Engineer: The target is bacterial GDP-mannose pyrophosphatase: MKINTVKKITDCKYLNLFSICYNDRVNHEKQWIFASRSERLNPFEQDYTKPNAVVIVPYHIQEKKLVVIKEFRVAIGGYQYGFPAGLVDKDESVEQAGKRELFEETGLTATKILKKSPVVFSSSGMTDESVSMMFVECKGHPTNSFNEASEDIEVMMLSRKQASDIICDNKIKFDVKLWIVLNTFASQGII

The starting minibinder is: SSLQKAIEKLQELIKEAEENGGDEEELQNLQFLLAMMSNFLSANGDDDDDDEEELVKKFFKLFY

Co-folded model of the target and the binder:
């Protein structure tokens, strides 16, 4: 497959639709439309070394527990287990954003950055939004008092045993990033 | 707003595709994106405390 053209088909300040013309494997012309926050006429010219968002994988050092959130997701009709996440602001590093978002969503303070993923994509079938996963040690007492009224988020801390108990539970809706990390934590005790 | 204008454009494109017998896969792409944006705006668009930039940021938070 090869992309032939990219056109911005709306002219708005914060979000635009883009039309991609490409040829499929049998050389038929196809069109795909997606939404992007890109300010460029061609969003494929963006710097893919800088993510749009950070996902924080927090390990509570004193409790020896993985910090997760349970968030209502309308599209799956229920609560999903996932990680704290948020946008990286224009003048903010990934590390600054990750520490800020962790505190805002959970009340916890990052104390040490263990590792950070490269830029990865979680929904590339629908959007070019990208993330970096930031693995941290943290401290404090979790709270959701800083959440917005439109957010339905519960902060949980899971022991290794609790992770093992739920990892194959078919009644729980897991985010894919969360499940992979949780499975490693359940089996190895590390993030 | 940017989301409202995107919705309007999608509705226009869907109408054109239905009238002209457009490719079914392309039509499904348009319909899916329209539904996602419309549902998001309906659930979130009346918050008086949110500006347009913050609303768009909330929309993209759905993907991570």
């Amino acid at each position: 497959m090869k992309i032939n053209t990219v056109k911005k088909i709306t002219d708005c300040k914060y979000l635009n639709l883009f039309s991609i013309c490409y040829n499929d494997r049998v050389n038929h012309e196809k069109q795909w439309i997606f939404a992007s926050r890109s300010e460029r006429l061609n969003p494929f010219e963006q710097d893919y070394t800088k993510p749009n968002a950070v996902v924080i994988v927090p390990y509570h050092i004193q409790e020896k527990k993985l910090v997760v959130i349970k968030e209502f997701r309308v599209a799956i009709g229920g609560y999903q287990y996932g990680f704290p996440a948020g946008l990286v602001d224009k003048d903010e590093s990934v590390e600054q954003a990750g520490k800020r978002e962790l505190f805002e969503e959970t009340g916890l303070t990052a104390t040490k950055i263990l590792k950070k993923s490269p830029v990865v994509f979680s929904s590339s079938g629908m959007t070019d939004e990208s993330v970096s996963m930031m693995f941290v040690e943290c401290k404090g007492h979790p709270t959701n008092s800083f959440n917005e009224a439109s957010e339905d988020i519960e902060v949980m801390m899971l022991s290794r045993k609790q992770a093992s108990d739920i990892i194959c539970d078919n009644k729980i809706k897991f985010d894919v990033k969360l499940w992979i990390v949780l499975n490693t934590f359940a089996s190895q005790g590390i993030i | 707003s940017s989301l409202q204008k995107a919705i309007e454009k999608l509705q226009e494109l869907i109408k054109e595709a239905e009238e002209n017998g457009g490719d079914e896969e392309e039509l499904q792409n348009l319909q899916f994106l329209l539904a996602m944006m419309s549902n998001f705006l309906s659930a979130n668009g009346d918050d008086d405390d949110d500006d347009e930039e913050e609303l768009v940021k909330k929309f993209f938070k759905l993907f991570y």

Analyst: All structures and binding outcomes here are predictions, with no measured affinities behind them.

Engineer: What does D23S/F60I do to the binder?

Analyst: It ranks far worse than the start, with no reliable bound pose. Originally, loop residue D23 forms a salt bridge with target K30, while F60 in helix 3 rests against target L15, A35, S36, R37 and E129. Losing either the charge or the broad ring could be responsible.

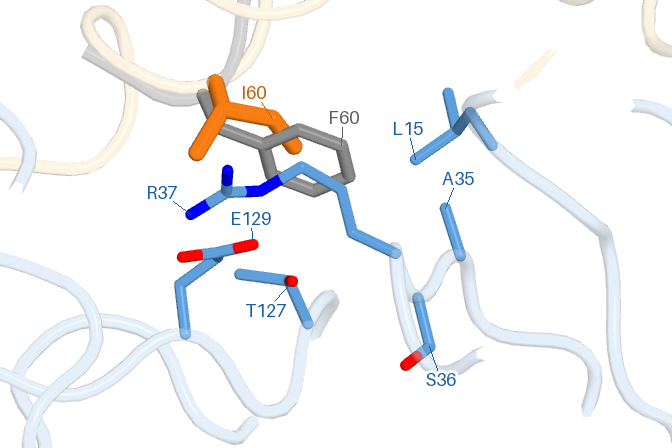
F60I beside target L15, R37 and E129, with the old side chain gray, the new one orange and target residues blue. The close-ups each come from a single predicted structure, whose polar contacts are dashed; the text follows the consensus of the predictions, so the two can differ.

Engineer: And F60M/F63L, both in helix 3?

Analyst: This also ranks far below the start and cannot be placed confidently. The original F63 lies against target S123, M126 and T127. Both replacements are hydrophobic, so ring shape may matter at one or both positions.

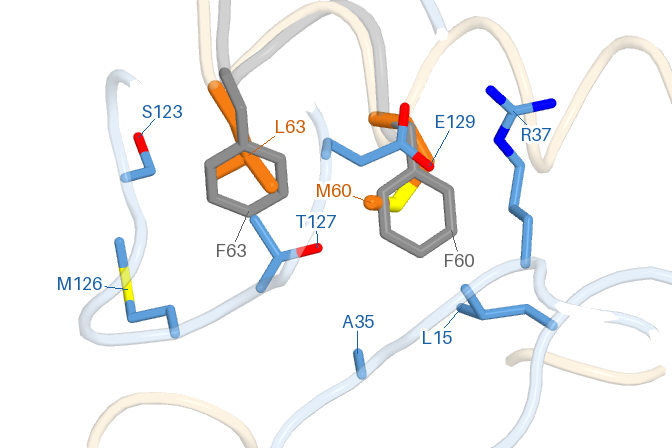
F60M/F63L with target L15, R37, S123 and M126.

Engineer: What about E26F in helix 2?

Analyst: It is predicted to strengthen binding and becomes the current lead. Glutamate touches target Q31 and hydrogen-bonds to its backbone. Phenylalanine gives up that bond but spreads across target Q31, W32 and I33, a strand that seems to prefer a nonpolar neighbor.

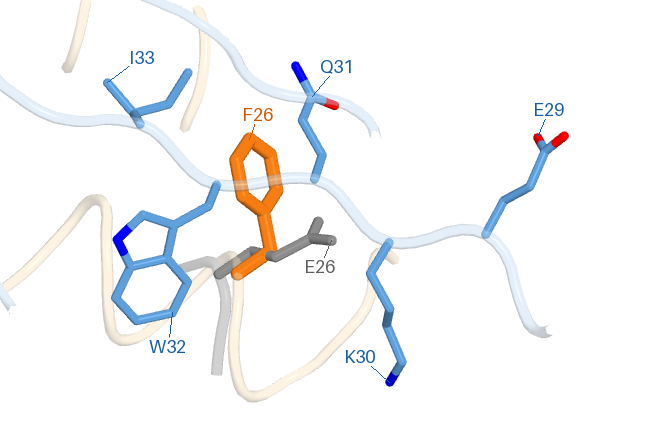
E26F beside target Q31, W32 and I33.

Engineer: How does N29D/K61L fare on that background?

Analyst: It ranks far lower, and its pose is uncertain. In the lead, N29 in helix 2 contacts target W32 and hydrogen-bonds to the I33 backbone, while K61 in helix 3 pairs with target E105 and E151. Aspartate lacks the amide donor and leucine lacks the charge, and either could matter.

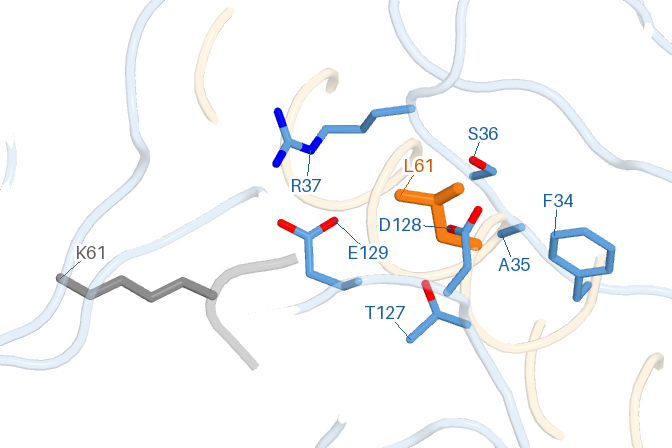
K61L overlaid on the earlier pose, with target R37, D128 and E129.

Engineer: What happens with A6L/L10V in helix 1?

Analyst: The mutant is predicted to bind more weakly. Both original residues touch target L17. Leucine at 6 additionally reaches target T10, C12, L15 and N16, but valine at 10 nearly loses contact, and binder S2 loses its bond to the target Y14 backbone. The redistributed bulk may unseat the helix.

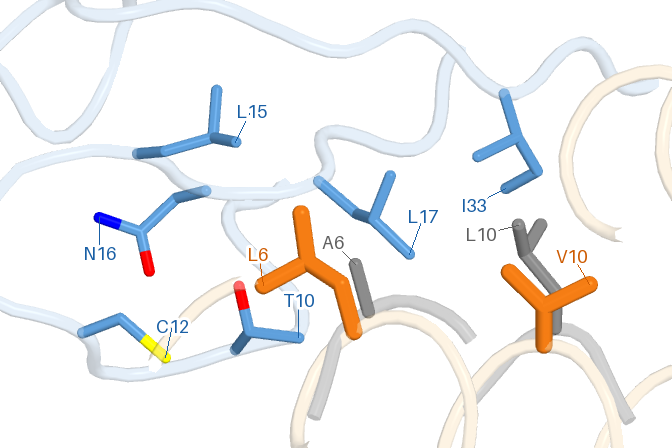
A6L/L10V with target T10, C12, L15 and L17.

Engineer: And A6R alone?

Analyst: That ranks far worse, with no dependable pose. Alanine's spot against target L17 probably cannot accommodate a long, charged side chain.

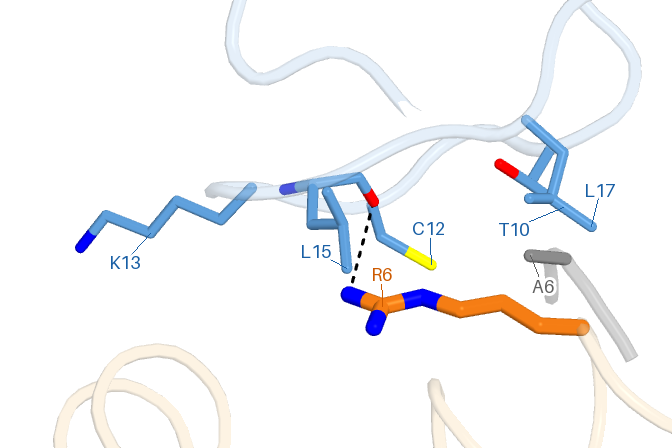
A6R near target C12, K13 and L17.

Engineer: What does N44Y in helix 2 do?

Analyst: The ranking hardly moves, so the lead keeps N44. Asparagine has no consistent target partner, and tyrosine's new contact with target V74 apparently adds little.

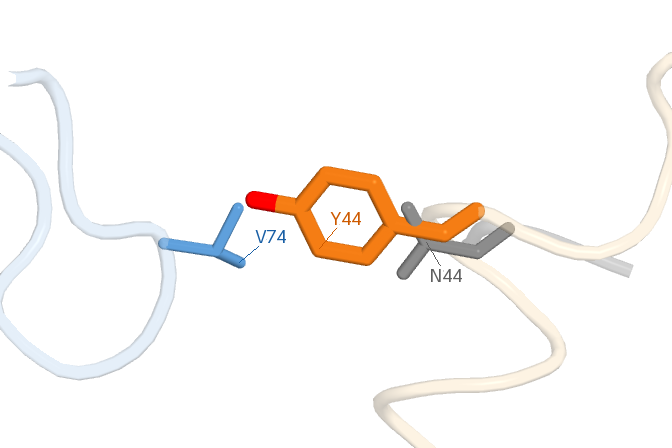
N44Y beside target V74.

Engineer: How about V56Q/F63T in helix 3?

Analyst: It ranks far lower, without a convincing placement. Binder V56 normally nestles against target Y14, L15 and R37, and binder F63 covers the target loop around M126. Polar replacements plausibly spoil this packing, though their effects cannot be separated.

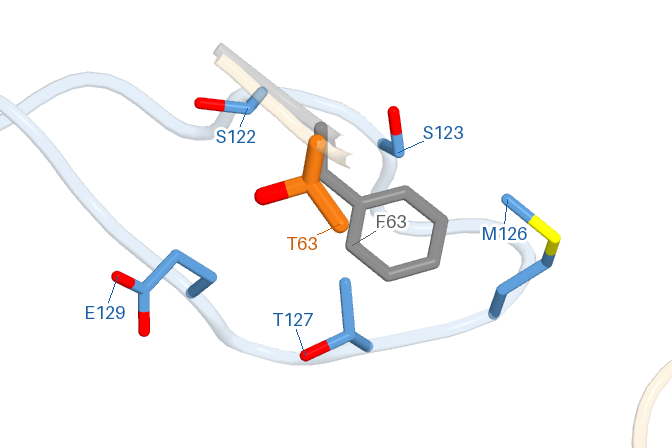
F63T with target S123, M126 and T127.

Engineer: And K5V/K61R, in helices 1 and 3?

Analyst: The pair is predicted to bind more tightly and joins E26F in the current lead. Valine keeps lysine's contact with target C12 and adds T10. Arginine retains the salt bridge to target E105, trades target E151 for E71, and hydrogen-bonds to the target A85 backbone. Its branched, charged tip may suit this acidic site despite target R73 nearby, but neither mutation can be credited alone.

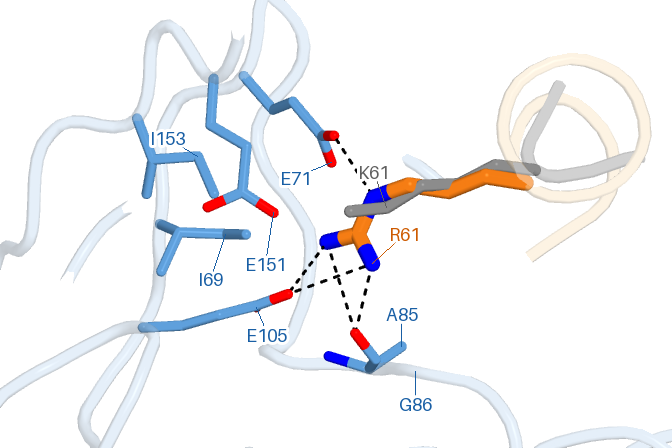
K61R among target E71, A85, E105 and E151.

Engineer: What comes of V5S/K9Y in helix 1?

Analyst: It is predicted to weaken binding sharply. Serine loses target T10 and only grazes C12, while tyrosine keeps lysine's contacts with target I9 and T10 but loses L17. Binder R61 also loses its bonds to target E105 and A85, so thinner packing here may disturb distant contacts.

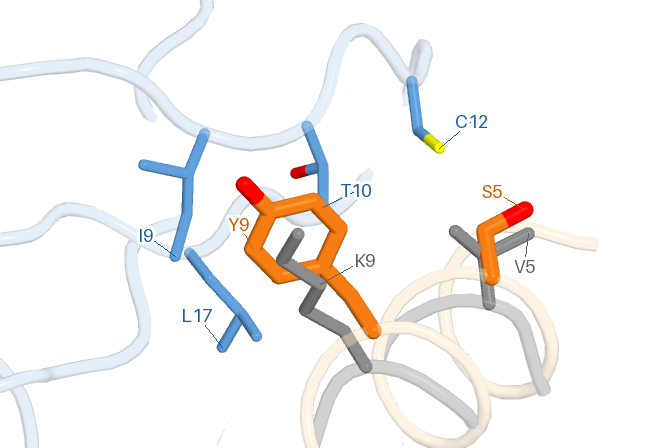
V5S/K9Y with target I9, T10, C12 and L17.

Engineer: What about K58Q/L62E in helix 3?

Analyst: This ranks higher, and both mutations enter the current lead. Position 58 gives up a hydrogen bond to target S150, while binder E54 gains one. At 62, leucine's backbone bond to target R73 gives way to glutamate lying against target R73 and V74 and bonding to the V74 backbone. Binder F40 also meets that valine. Better engagement of this patch may explain the pair's gain.

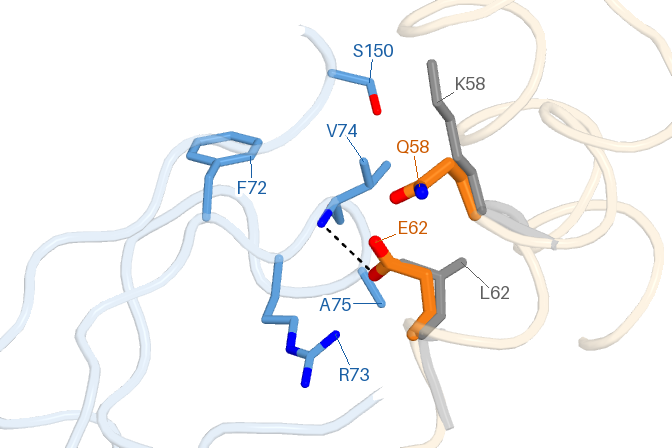
K58Q/L62E with target R73, V74 and S150.

Engineer: And S2D, at the start of helix 1?

Analyst: It ranks about level and is not kept. Serine touches target C12 and L15, whereas aspartate touches target C12 and Y14 and bonds to the backbone of K13, Y14 and L15. The cost of stripping water from its charge may offset those bonds.

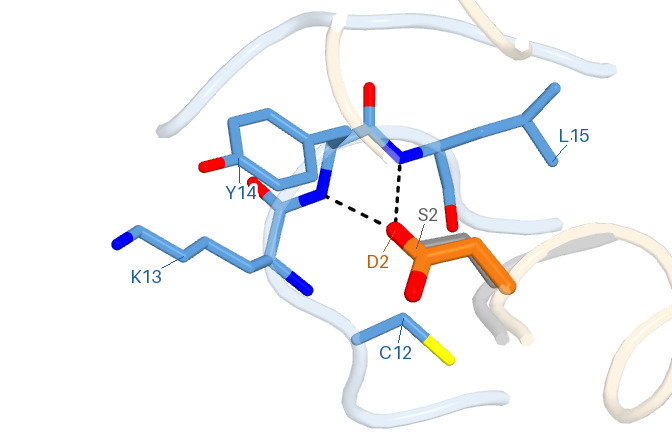
S2D beside target C12, K13, Y14 and L15.

Engineer: How does L13I/Y64L do?

Analyst: It ranks worse. Position 13 in helix 1 touches target I33 either way. At the binder's terminus, leucine keeps contact with target A53 and A85 but loses V131, along with tyrosine's hydrogen bonds to target R37 and E129. That makes Y64L the likelier cause, though it is not isolated.

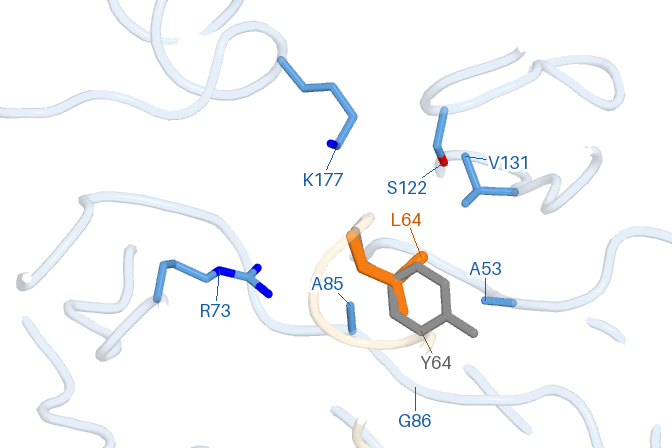
Y64L with target A53, A85, V131 and K177.

Engineer: What about L33Y in helix 2?

Analyst: It is predicted to bind far more weakly. Leucine sits against target I33 and M126. Tyrosine adds target F34 and A35, plus backbone hydrogen bonds, so local contacts do not explain the drop. Its bulk may shift the binder, whose K9, F40 and Y64 each lose an interaction.

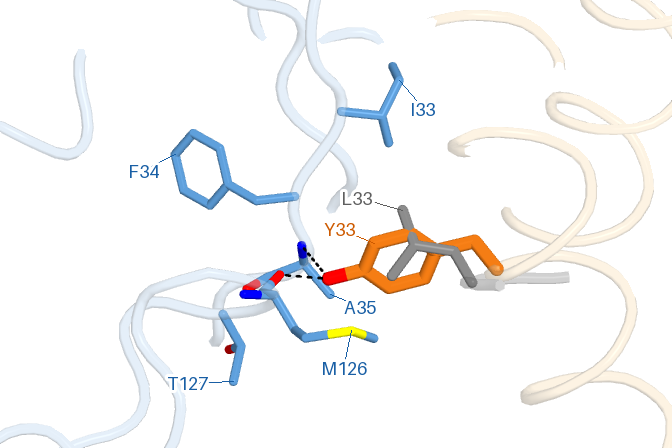
L33Y among target I33, F34, A35 and M126.

Engineer: And V56L/F60M in helix 3?

Analyst: That ranks far lower. Leucine preserves valine's contacts with target Y14 and L15. Methionine keeps target L15, R37 and E129 but loses S36, and binder S2 and M37 come away from target L15. Every mutant replacing F60 fares badly, suggesting that the ring matters, although each carries a second mutation.

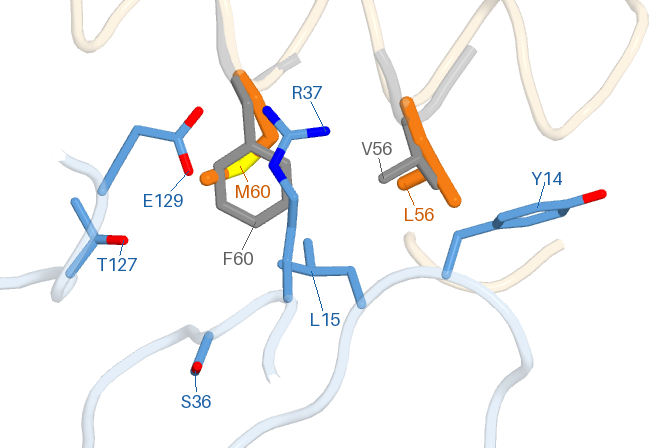
V56L/F60M with target Y14, L15, S36 and R37.

Engineer: What does F26W/F40L in helix 2 give?

Analyst: The pair is predicted to weaken binding. Tryptophan covers target Q31, W32 and I33 just as phenylalanine does, while leucine at 40 scarcely reaches target V74. Extra bulk at 26 or lost reach at 40 could be the cause.

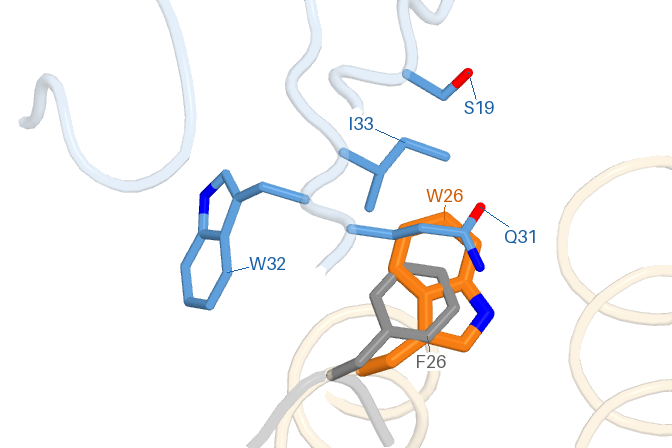
F26W beside target Q31, W32 and I33.

Engineer: And L3I/F26L?

Analyst: The ranking is essentially unchanged, and the lead stays. Position 3 in helix 1 only brushes target L15 in either form. Leucine at 26 keeps target Q31 but loses W32 and I33, so the earlier E26F gain may owe more to replacing a charge with a nonpolar group than to the ring itself.

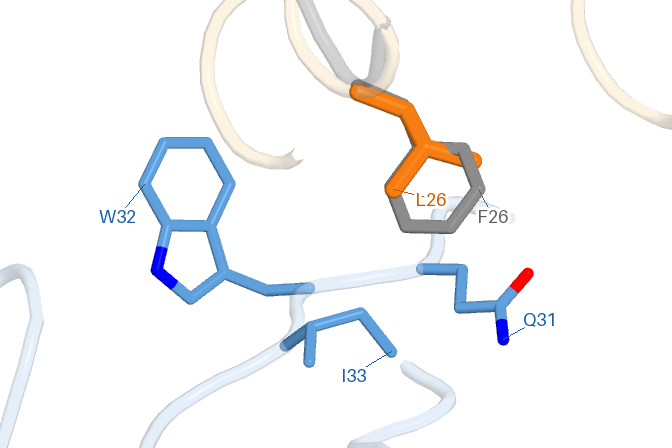
F26L with target Q31, W32 and I33.

Engineer: Which design is best overall?

Analyst: K5V/E26F/K58Q/R61's parent change K61R/L62E, five mutations in all, ranks far better than the start and has a confidently predicted interface. Its sequence is: SSLQVAIEKLQELIKEAEENGGDEEFLQNLQFLLAMMSNFLSANGDDDDDDEEELVKQFFREFY

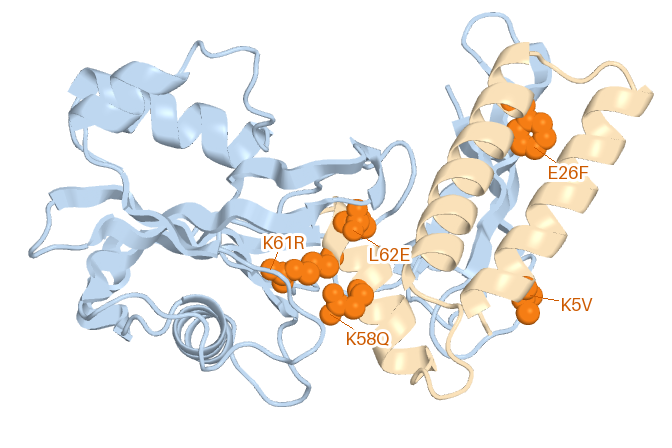
The final complex, with the target pale blue, the binder pale orange and side chains changed from the start as orange spheres.

Engineer: What does this target want from a binder?

Analyst: In helix 1, the predictions favor compact packing along target I9 to L17, with valine at 5, a small alanine at 6, and K9 and L10 retained. In helix 2, they favor phenylalanine or leucine at 26, asparagine at 29 and leucine at 33 along the target strand from Q31 to I33, with binder F40 reaching target V74.

Toward the binder's end, they favor V56, aromatic rings at 60 and 63, and tyrosine at 64 for both packing and hydrogen bonds. Position 61 appears to need a positive charge facing the target's glutamates, and the best design combines arginine there with Q58 and E62. Many of these preferences rest on paired mutations.

The predictions disfavor arginine at 6, tyrosine at 33 and replacing the last three aromatic residues. Extra contacts alone do not reliably improve predicted binding.